The target was a Nudix hydrolase domain-containing protein from the Terrabacteria group.

Target sequence: MGRKDYYHEPDAPKPNSIIPAASAVVLNHDGKILLHKRKDNALWSLPGGAMELGESIEKTIIREVKEETGLDVMVEKLIGIYTDPGHLIAYDDGEIRQQFSICFECKVTGGELSVSDESHQVGFFGVEEIEQLDMHPAQRIRINDYLKQQDRAFIR

Starting nanobody, numbered sequentially along the chain: QVQLVESGGGLVQAGGSLRLSCAASGRTSSIYDMGWFRQAPGKEREFVAAIFWRSGNTYYADSVKGRFTISRDNAKNTVYLQMNSLKPEDTAVYYCAALVDDDDDDTNTFKTYWGQGTQVTVSS

The predicted pose of the binder on its target:
């Protein structure tokens, strides 16, 4: 809902920032998808976050998955690039962020699943289970694209 | 396309109650959540309450917790806002909003649809 996010709204504020970010569809051996339930909004989300200075986008997603879930992963392929100018995020400090997010398909290579300070829960979910979860809409978009099984990455 | 029609606004004394309704029509199978925002004169539009369409889970702004209740009737694609213990500070135009999953081969996005708003005035 439009608490801090704007989704194709005619009265949305003008963006003043672009921060590259990454997210991951992380698969276990059963093909289930890694999600965590965030404490700040109680919504299920793909692991991910903003790119930091000095790191590649691949390093960003590997770091974010480890920090948020405890798992080590490798990147298998690019799912899509998400730059929808109709999706804006307003922050309390006056930043109006335009989307620039890169979503990867990842496979678990190690580590142990753990619940971070920022999450209520973490786990792997099948497609039918995911349909019943309260998810942030941006993460639903990325999962919908993943499930289409297109060879070519989505440019959104 | 989703169209939203609000009803139930009006004038009420402090301590009183009102019930707002918002009926959705059109491509309603793609509704993700629905809710209410309000805008008082000279203020920014603010979130009031919302409900996830599939789970039925609700969430509220702190200023209305315990006084307002959002509910839904899935068969009618309608959301309700029961407003109790109304205060003069609740005076605003109340807007219904629906977040819709606009999943198309080339667009796969979400879009917010808004109603025209209904005036709620709470006199002291």
């Amino acid at each position: 809902m439009g608490r801090k996010d704007y989704y194709h709204e005619p009265d949305a504020p003008k963006p003043n920032s672009i921060i590259p970010a990454a997210s991951a569809v992380v698969l276990n051996h059963d093909g289930k998808i890694l999600l965590h339930k965030r404490k700040d909004n109680a919504l299920w989300s793909l692991p991910g976050g903003a790119m930091e200075l000095g790191e590649s986008i691949e390093k960003t997603i590997i770091r974010e998955v480890k920090e948020e879930t405890g798992l080590d992963v490798m990147v298998e392929k690019l799912i899509g690039i998400y730059t929808d100018p109709g999706h804006l995020i307003a922050y309390d400090d006056g930043e109006i962020r335009q989307q620039f997010s890169i979503c990867f398909e990842c496979k678990v290579t190690g580590g142990e699943l753990s619940v971070s300070d920022e999450s209520h829960q973490v786990g792997f979910f099948g497609v039918e289970e995911i349909e019943q979860l309260d998810m942030h809409p941006a993460q639903r978009i990325r999962i919908n694209d993943y499930l289409k099984q297109q060879d070519r990455a989505f440019i959104r | 396309q989703v169209q939203l029609v609000e009803s139930g606004g009006g004038l009420v004394q402090a301590g009183g109650s009102l019930r707002l309704s918002c009926a959705a029509s059109g491509r309603t199978s793609s509704i993700y959540d629905m809710g209410w925002f309000r805008q008082a004169p000279g203020k920014e539009r603010e979130f009031v309450a919302a409900i996830f369409w599939r789970s039925g889970n609700t969430y509220y702004a702190d200023s209305v917790k315990g006084r307002f209740t959002i509910s839904r009737d899935n068969a009618k694609n309608t959301v309700y806002l029961q407003m109790n213990s109304l205060k003069p500070e609740d005076t605003a135009v109340y807007y219904c909003a629906a977040l819709v999953d606009d999943d198309d081969d080339d667009t796969n996005t979400f879009k917010t649809y808004w109603g025209q708003g209904t005036q709620v005035t709470v006199s002291s």

Every structure and binding outcome described here was computed rather than measured.

## Trial 1

Valine in place of the binder's Ala97 and glutamate in place of Asn108, both in CDR3, were predicted to impair binding severely. In the starting design, the first reference, Ala97 lay against target Met1, while Asn108 hydrogen-bonded to target Asp145 and the Ile141 backbone. The variant had no reliable placement. Glutamate may have been repelled by Asp145, though valine could also have been responsible.

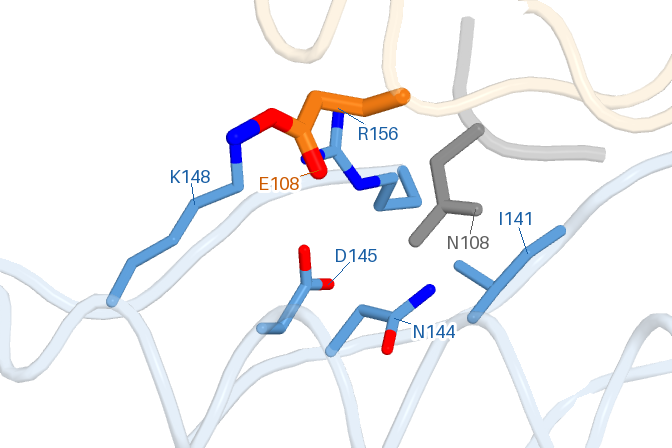
Glutamate in place of Asn108 near target Ile141, Asp145 and Arg156, with the old side chain gray, the new one orange and target residues blue. In every panel, a dashed line is a polar contact in that particular model; the discussion ignores those that don't recur across predictions.

## Trial 2

With tyrosine in place of both Asp103 and Phe110 in CDR3, the nanobody was a far poorer predicted binder. Asp103 had formed a salt bridge with target Lys148, which a neutral tyrosine cannot do, and Phe110 had nestled among target Tyr7, Pro137, Arg140 and Ile141. No dependable complex emerged, and the two effects could not be separated.

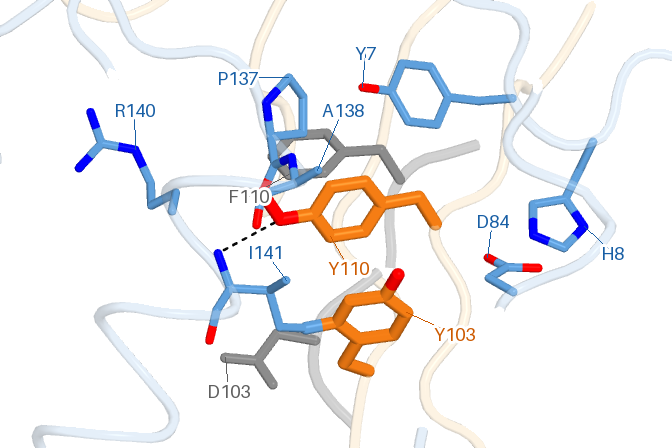
Tyrosines in place of Asp103 and Phe110, with target Tyr7, Pro137, Arg140 and Ile141.

## Trial 3

Glycine in place of Tyr32 in CDR1 and aspartate in place of Asn108 gave a design much inferior by the score. Tyr32 had covered target Pro137 and hydrogen-bonded to the target's Met135 backbone. The variant's position was uncertain, but glycine offers no side chain for either job, and aspartate would again bring negative charge near target Asp145.

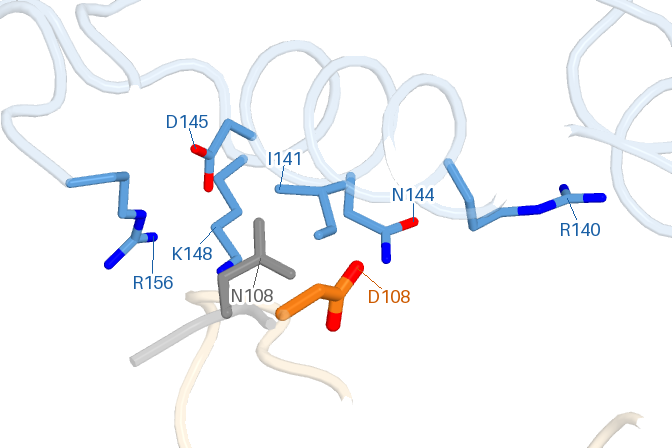
Aspartate in place of Asn108, overlaid on the reference pose near target Ile141 and Asp145.

## Trial 4

Lysine in place of Asn108 and isoleucine in place of Lys111, also in CDR3, were expected to make a much weaker binder. Lys111 had only grazed target Tyr7 and His8, and the variant could not be placed reliably. Both charges had now fared badly at position 108, so repulsion from target Asp145 seemed an incomplete explanation, although each substitution had a companion mutation.

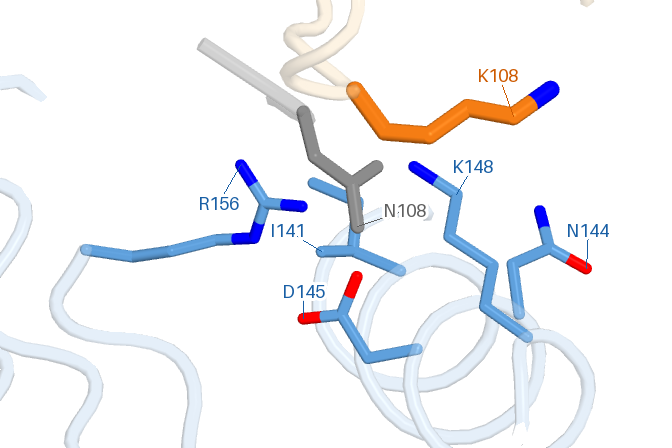
Lysine in place of Asn108 near target Asp145, Lys148 and Arg156.

## Trial 5

In CDR2, tyrosine in place of Phe52 and lysine in place of Asn57 were predicted to impair binding greatly. Phe52 had rested on target Leu43 and Asp134, and Asn57 had hydrogen-bonded to that aspartate. Lysine might seem a natural partner for it, but no credible complex formed, perhaps because the longer side chains did not fit.

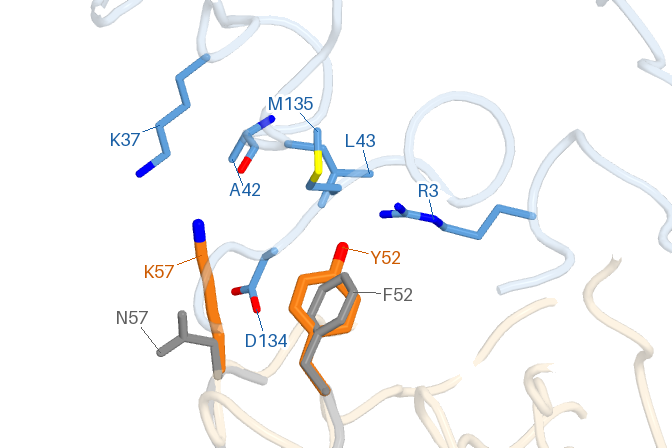
Tyrosine in place of Phe52 and lysine in place of Asn57, overlaid on the reference pose near target Leu43 and Asp134.

## Trial 6

Serine in place of Thr107 and tyrosine in place of Thr109, both in CDR3, produced a better predicted binder, which became the reference. Position 107 brushed target Arg156 before and after. Thr109 had hydrogen-bonded to target His8 and Asp84, whereas the tyrosine lay against His8, suggesting that an aromatic face suited this spot. The binder's framework also gained hydrogen bonds, from the Arg45 backbone to target Lys4 and from Trp114 to target Glu9.

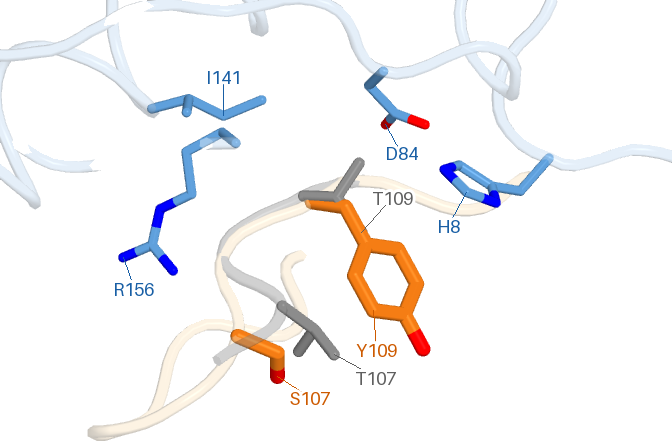
Serine in place of Thr107 and tyrosine in place of Thr109, with target His8, Asp84 and Arg156.

## Trial 7

A design with proline in place of Leu99 in CDR3 and isoleucine in place of Tyr109 was far inferior by the score. Leu99 had sat against target Tyr7 and Pro137, and Tyr109 against target His8. The variant lacked a trustworthy pose. Proline may have distorted the loop, or isoleucine may have covered the histidine poorly.

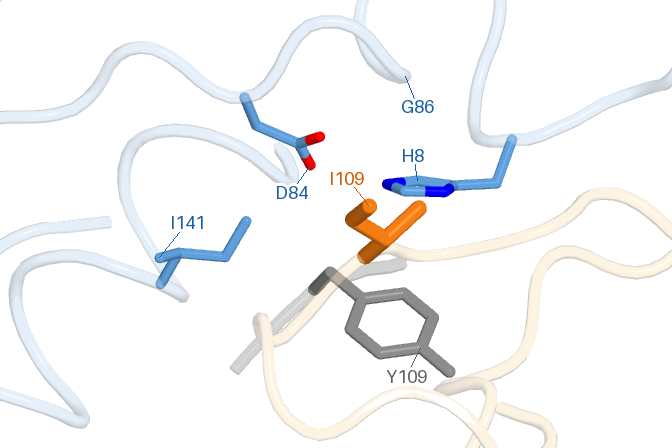
Isoleucine in place of Tyr109, overlaid on the reference pose near target His8 and Asp84.

## Trial 8

Phenylalanine in place of Leu99 and serine in place of Phe110 made for a much poorer predicted binder. The original residues had shared target Tyr7 and Pro137, with Phe110 also reaching target Ile141. The binding mode became uncertain, plausibly because small, polar serine left this greasy patch uncovered or the new ring crowded it.

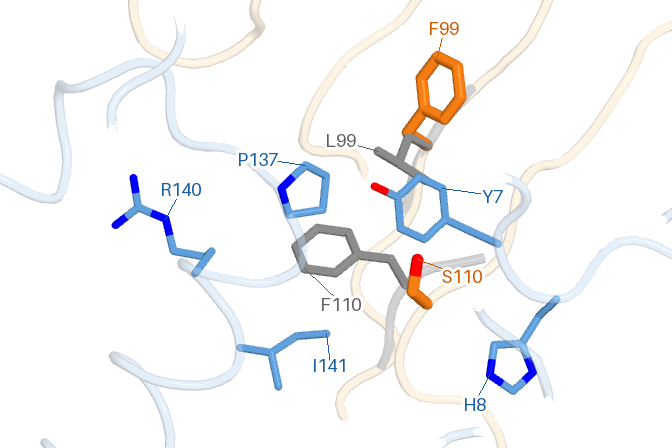
Phenylalanine in place of Leu99 and serine in place of Phe110, overlaid on the reference pose near target Tyr7 and Pro137.

## Trial 9

Binding was predicted to be badly impaired by tyrosine in place of Phe52 together with serine in place of Asp101 in CDR3. No reliable complex was obtained. Asp101 had made no lasting contact, so suspicion fell, as in trial 5, on the added hydroxyl near target Leu43 and Asp134. An effect of serine on loop shape remained possible.

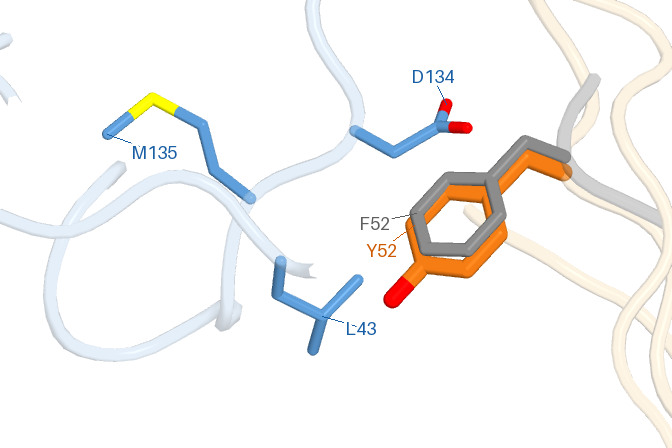
Tyrosine in place of Phe52 beside target Leu43, Asp134 and Met135.

## Trial 10

With tyrosine in place of Leu99 and threonine in place of Ser107, the design was expected to be a far weaker binder. Its placement was unresolved. Threonine merely restored the starting residue at the interface's edge, making position 99 the likelier cause. Leucine's shape appeared to suit target Tyr7 and Pro137 better than proline or either aromatic ring.

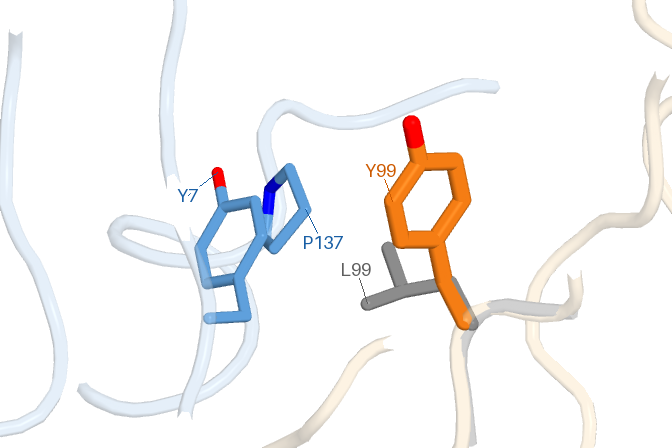
Tyrosine in place of Leu99, overlaid on the reference pose near target Tyr7 and Pro137.

## Trial 11

Phenylalanine in place of Tyr59 in CDR2 and isoleucine in place of Asp103 left the nanobody greatly inferior by the score. Tyr59 had leaned on target Ala42 and Asp134 and hydrogen-bonded to the latter, while Asp103 no longer held a steady contact. The variant had no dependable pose. Losing the hydroxyl may have mattered, though losing Asp103 had also accompanied the decline in trial 2.

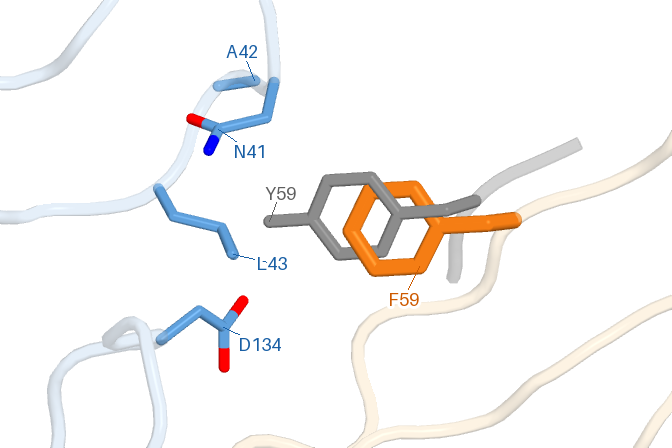
Phenylalanine in place of Tyr59 near target Ala42, Leu43 and Asp134.

## Trial 12

Aspartate in place of Tyr32 and alanine in place of Asp106 in CDR3 yielded a far poorer predicted binder. Asp106 had only skimmed target Arg156. No convincing complex formed, probably because aspartate, like glycine earlier, could not reproduce the tyrosine's reach to target Met135 and its cover of Pro137.

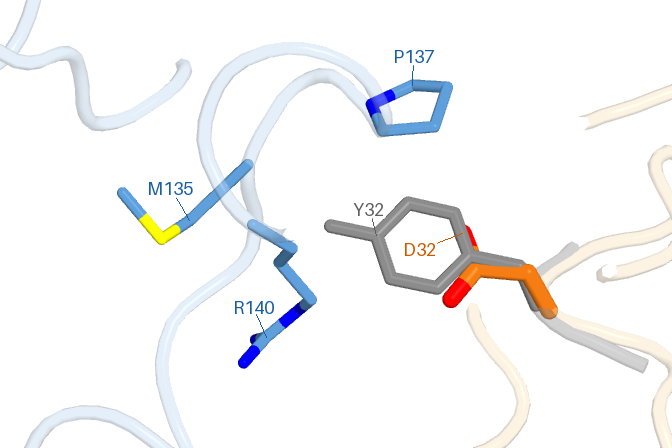
Aspartate in place of Tyr32 near target Met135, Pro137 and Arg140.

## Trial 13

Proline in place of Asn108 and tryptophan in place of Thr112, both in CDR3, were predicted to improve binding, and the variant became the reference. Asn108 had by then made only glancing contacts, whereas proline settled against target Arg156 and may have stiffened the loop. Thr112 had paired backbones with target Tyr7 and lain on target Glu9. Tryptophan still hydrogen-bonded to the Tyr7 backbone but rested on His8.

Elsewhere, binder Tyr109 reached target Asp84, and binder Glu44 and Arg45 engaged target Asp11. Arg45 released target Lys4, and CDR2 lost some contact with target Asp134. Neither mutation could be credited alone.

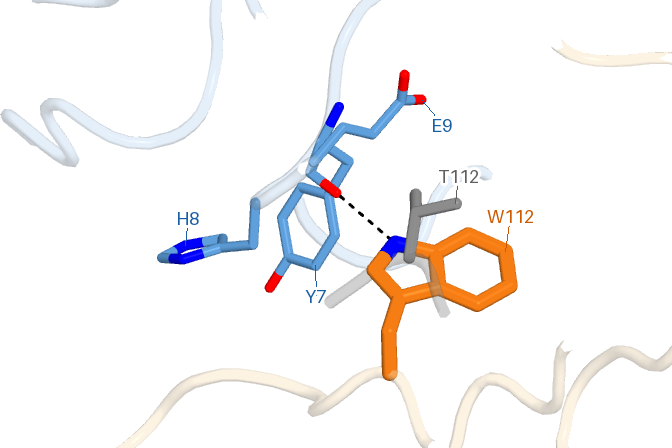
Tryptophan in place of Thr112 beside target Tyr7, His8 and Glu9.

## Trial 14

Tryptophan in place of Phe52 and isoleucine in place of Phe110 were expected to give a much weaker binder. The nanobody moved to another site. Position 52 left target Leu43 and Asp134 for Leu27, Glu76 and Lys107, and position 110 left the patch around target Pro137 for Val108, Gly110 and Gly111. The move suggested that one or both replacements fitted the original site poorly.

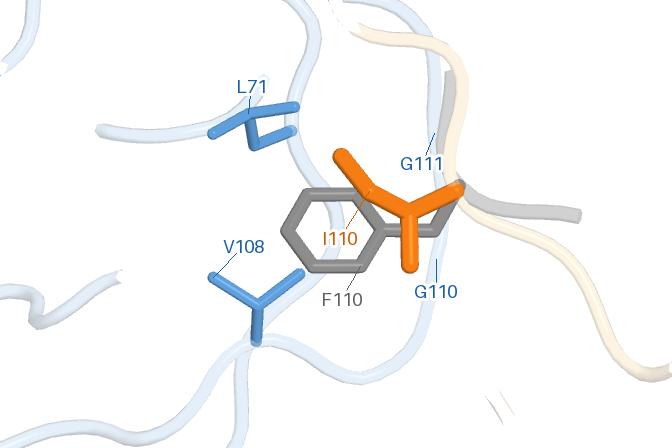
Isoleucine in place of Phe110 near target Val108, Gly110 and Gly111, with the old binder overlaid on the new pose.

## Trial 15

With leucine in place of Asp33 in CDR1 and tyrosine in place of Phe110, the design was superior by the score and became the reference. Neither residue at position 33 touched the target consistently. Tyr110 kept the backbone hydrogen bond to target Tyr7 and the packing against Tyr7, Pro137 and Ile141, but no longer lay on Arg140. Binder Glu44 gained a hydrogen bond to target Tyr6 as the contacts with target Asp11 disappeared, and binder Asn57 and Tyr59 settled on target Asp134 and Leu43, respectively.

These contacts did not clearly explain the gain. Tyr110 had also appeared in trial 2, so that decline probably reflected the other mutation or the earlier background.

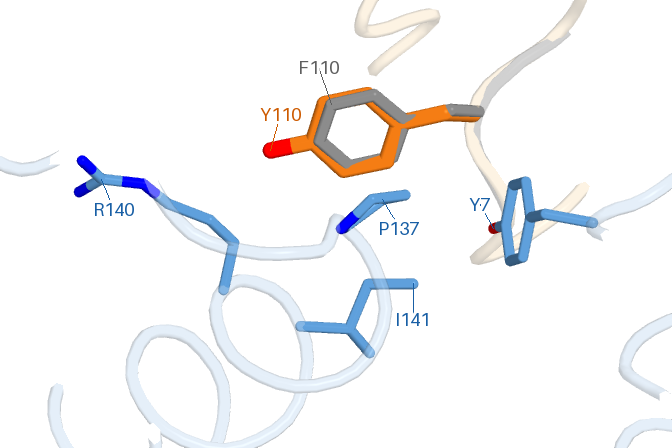
Tyrosine in place of Phe110 among target Tyr7, Pro137, Arg140 and Ile141.

## What the predictions favored

The design from trial 15 was the best overall, a far better predicted binder than the start, with a confidently modelled interface. It carried the mutations of trials 6, 13 and 15.

Final sequence: QVQLVESGGGLVQAGGSLRLSCAASGRTSSIYLMGWFRQAPGKEREFVAAIFWRSGNTYYADSVKGRFTISRDNAKNTVYLQMNSLKPEDTAVYYCAALVDDDDDDSPYYKWYWGQGTQVTVSS

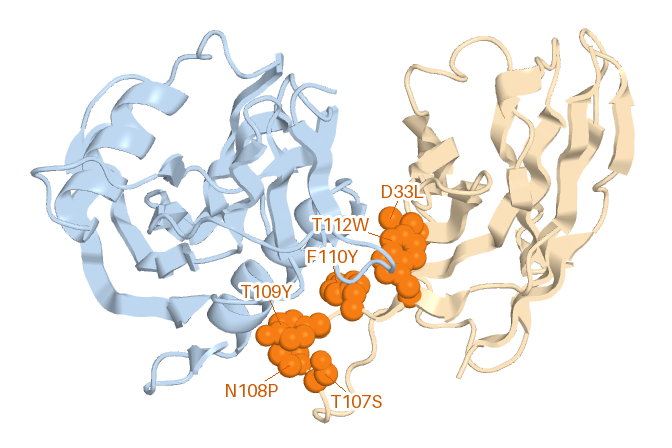
The final complex, with the target pale blue, the binder pale orange and side chains that differ from the start as orange spheres.

The predictions favored covering target Tyr7, Pro137 and Ile141 with leucine at binder position 99 and phenylalanine or tyrosine at 110. Around target His8 they favored large aromatics, Tyr109 and Trp112, with Pro108 against target Arg156. Binder Tyr32 supplied hydrogen bonds to the target's Met135 backbone and Arg140. At target Leu43 and Asp134, the preferred arrangement was binder Phe52 for packing, with neutral hydrogen-bond donors at Ser55, Asn57 and Tyr59.

They disfavored charge at binder position 108, small residues at 32, proline or aromatics at 99, nonaromatic residues at 110, anything larger than phenylalanine at 52 and loss of the Tyr59 hydroxyl. Because every trial paired two mutations, each of these preferences remained an inference.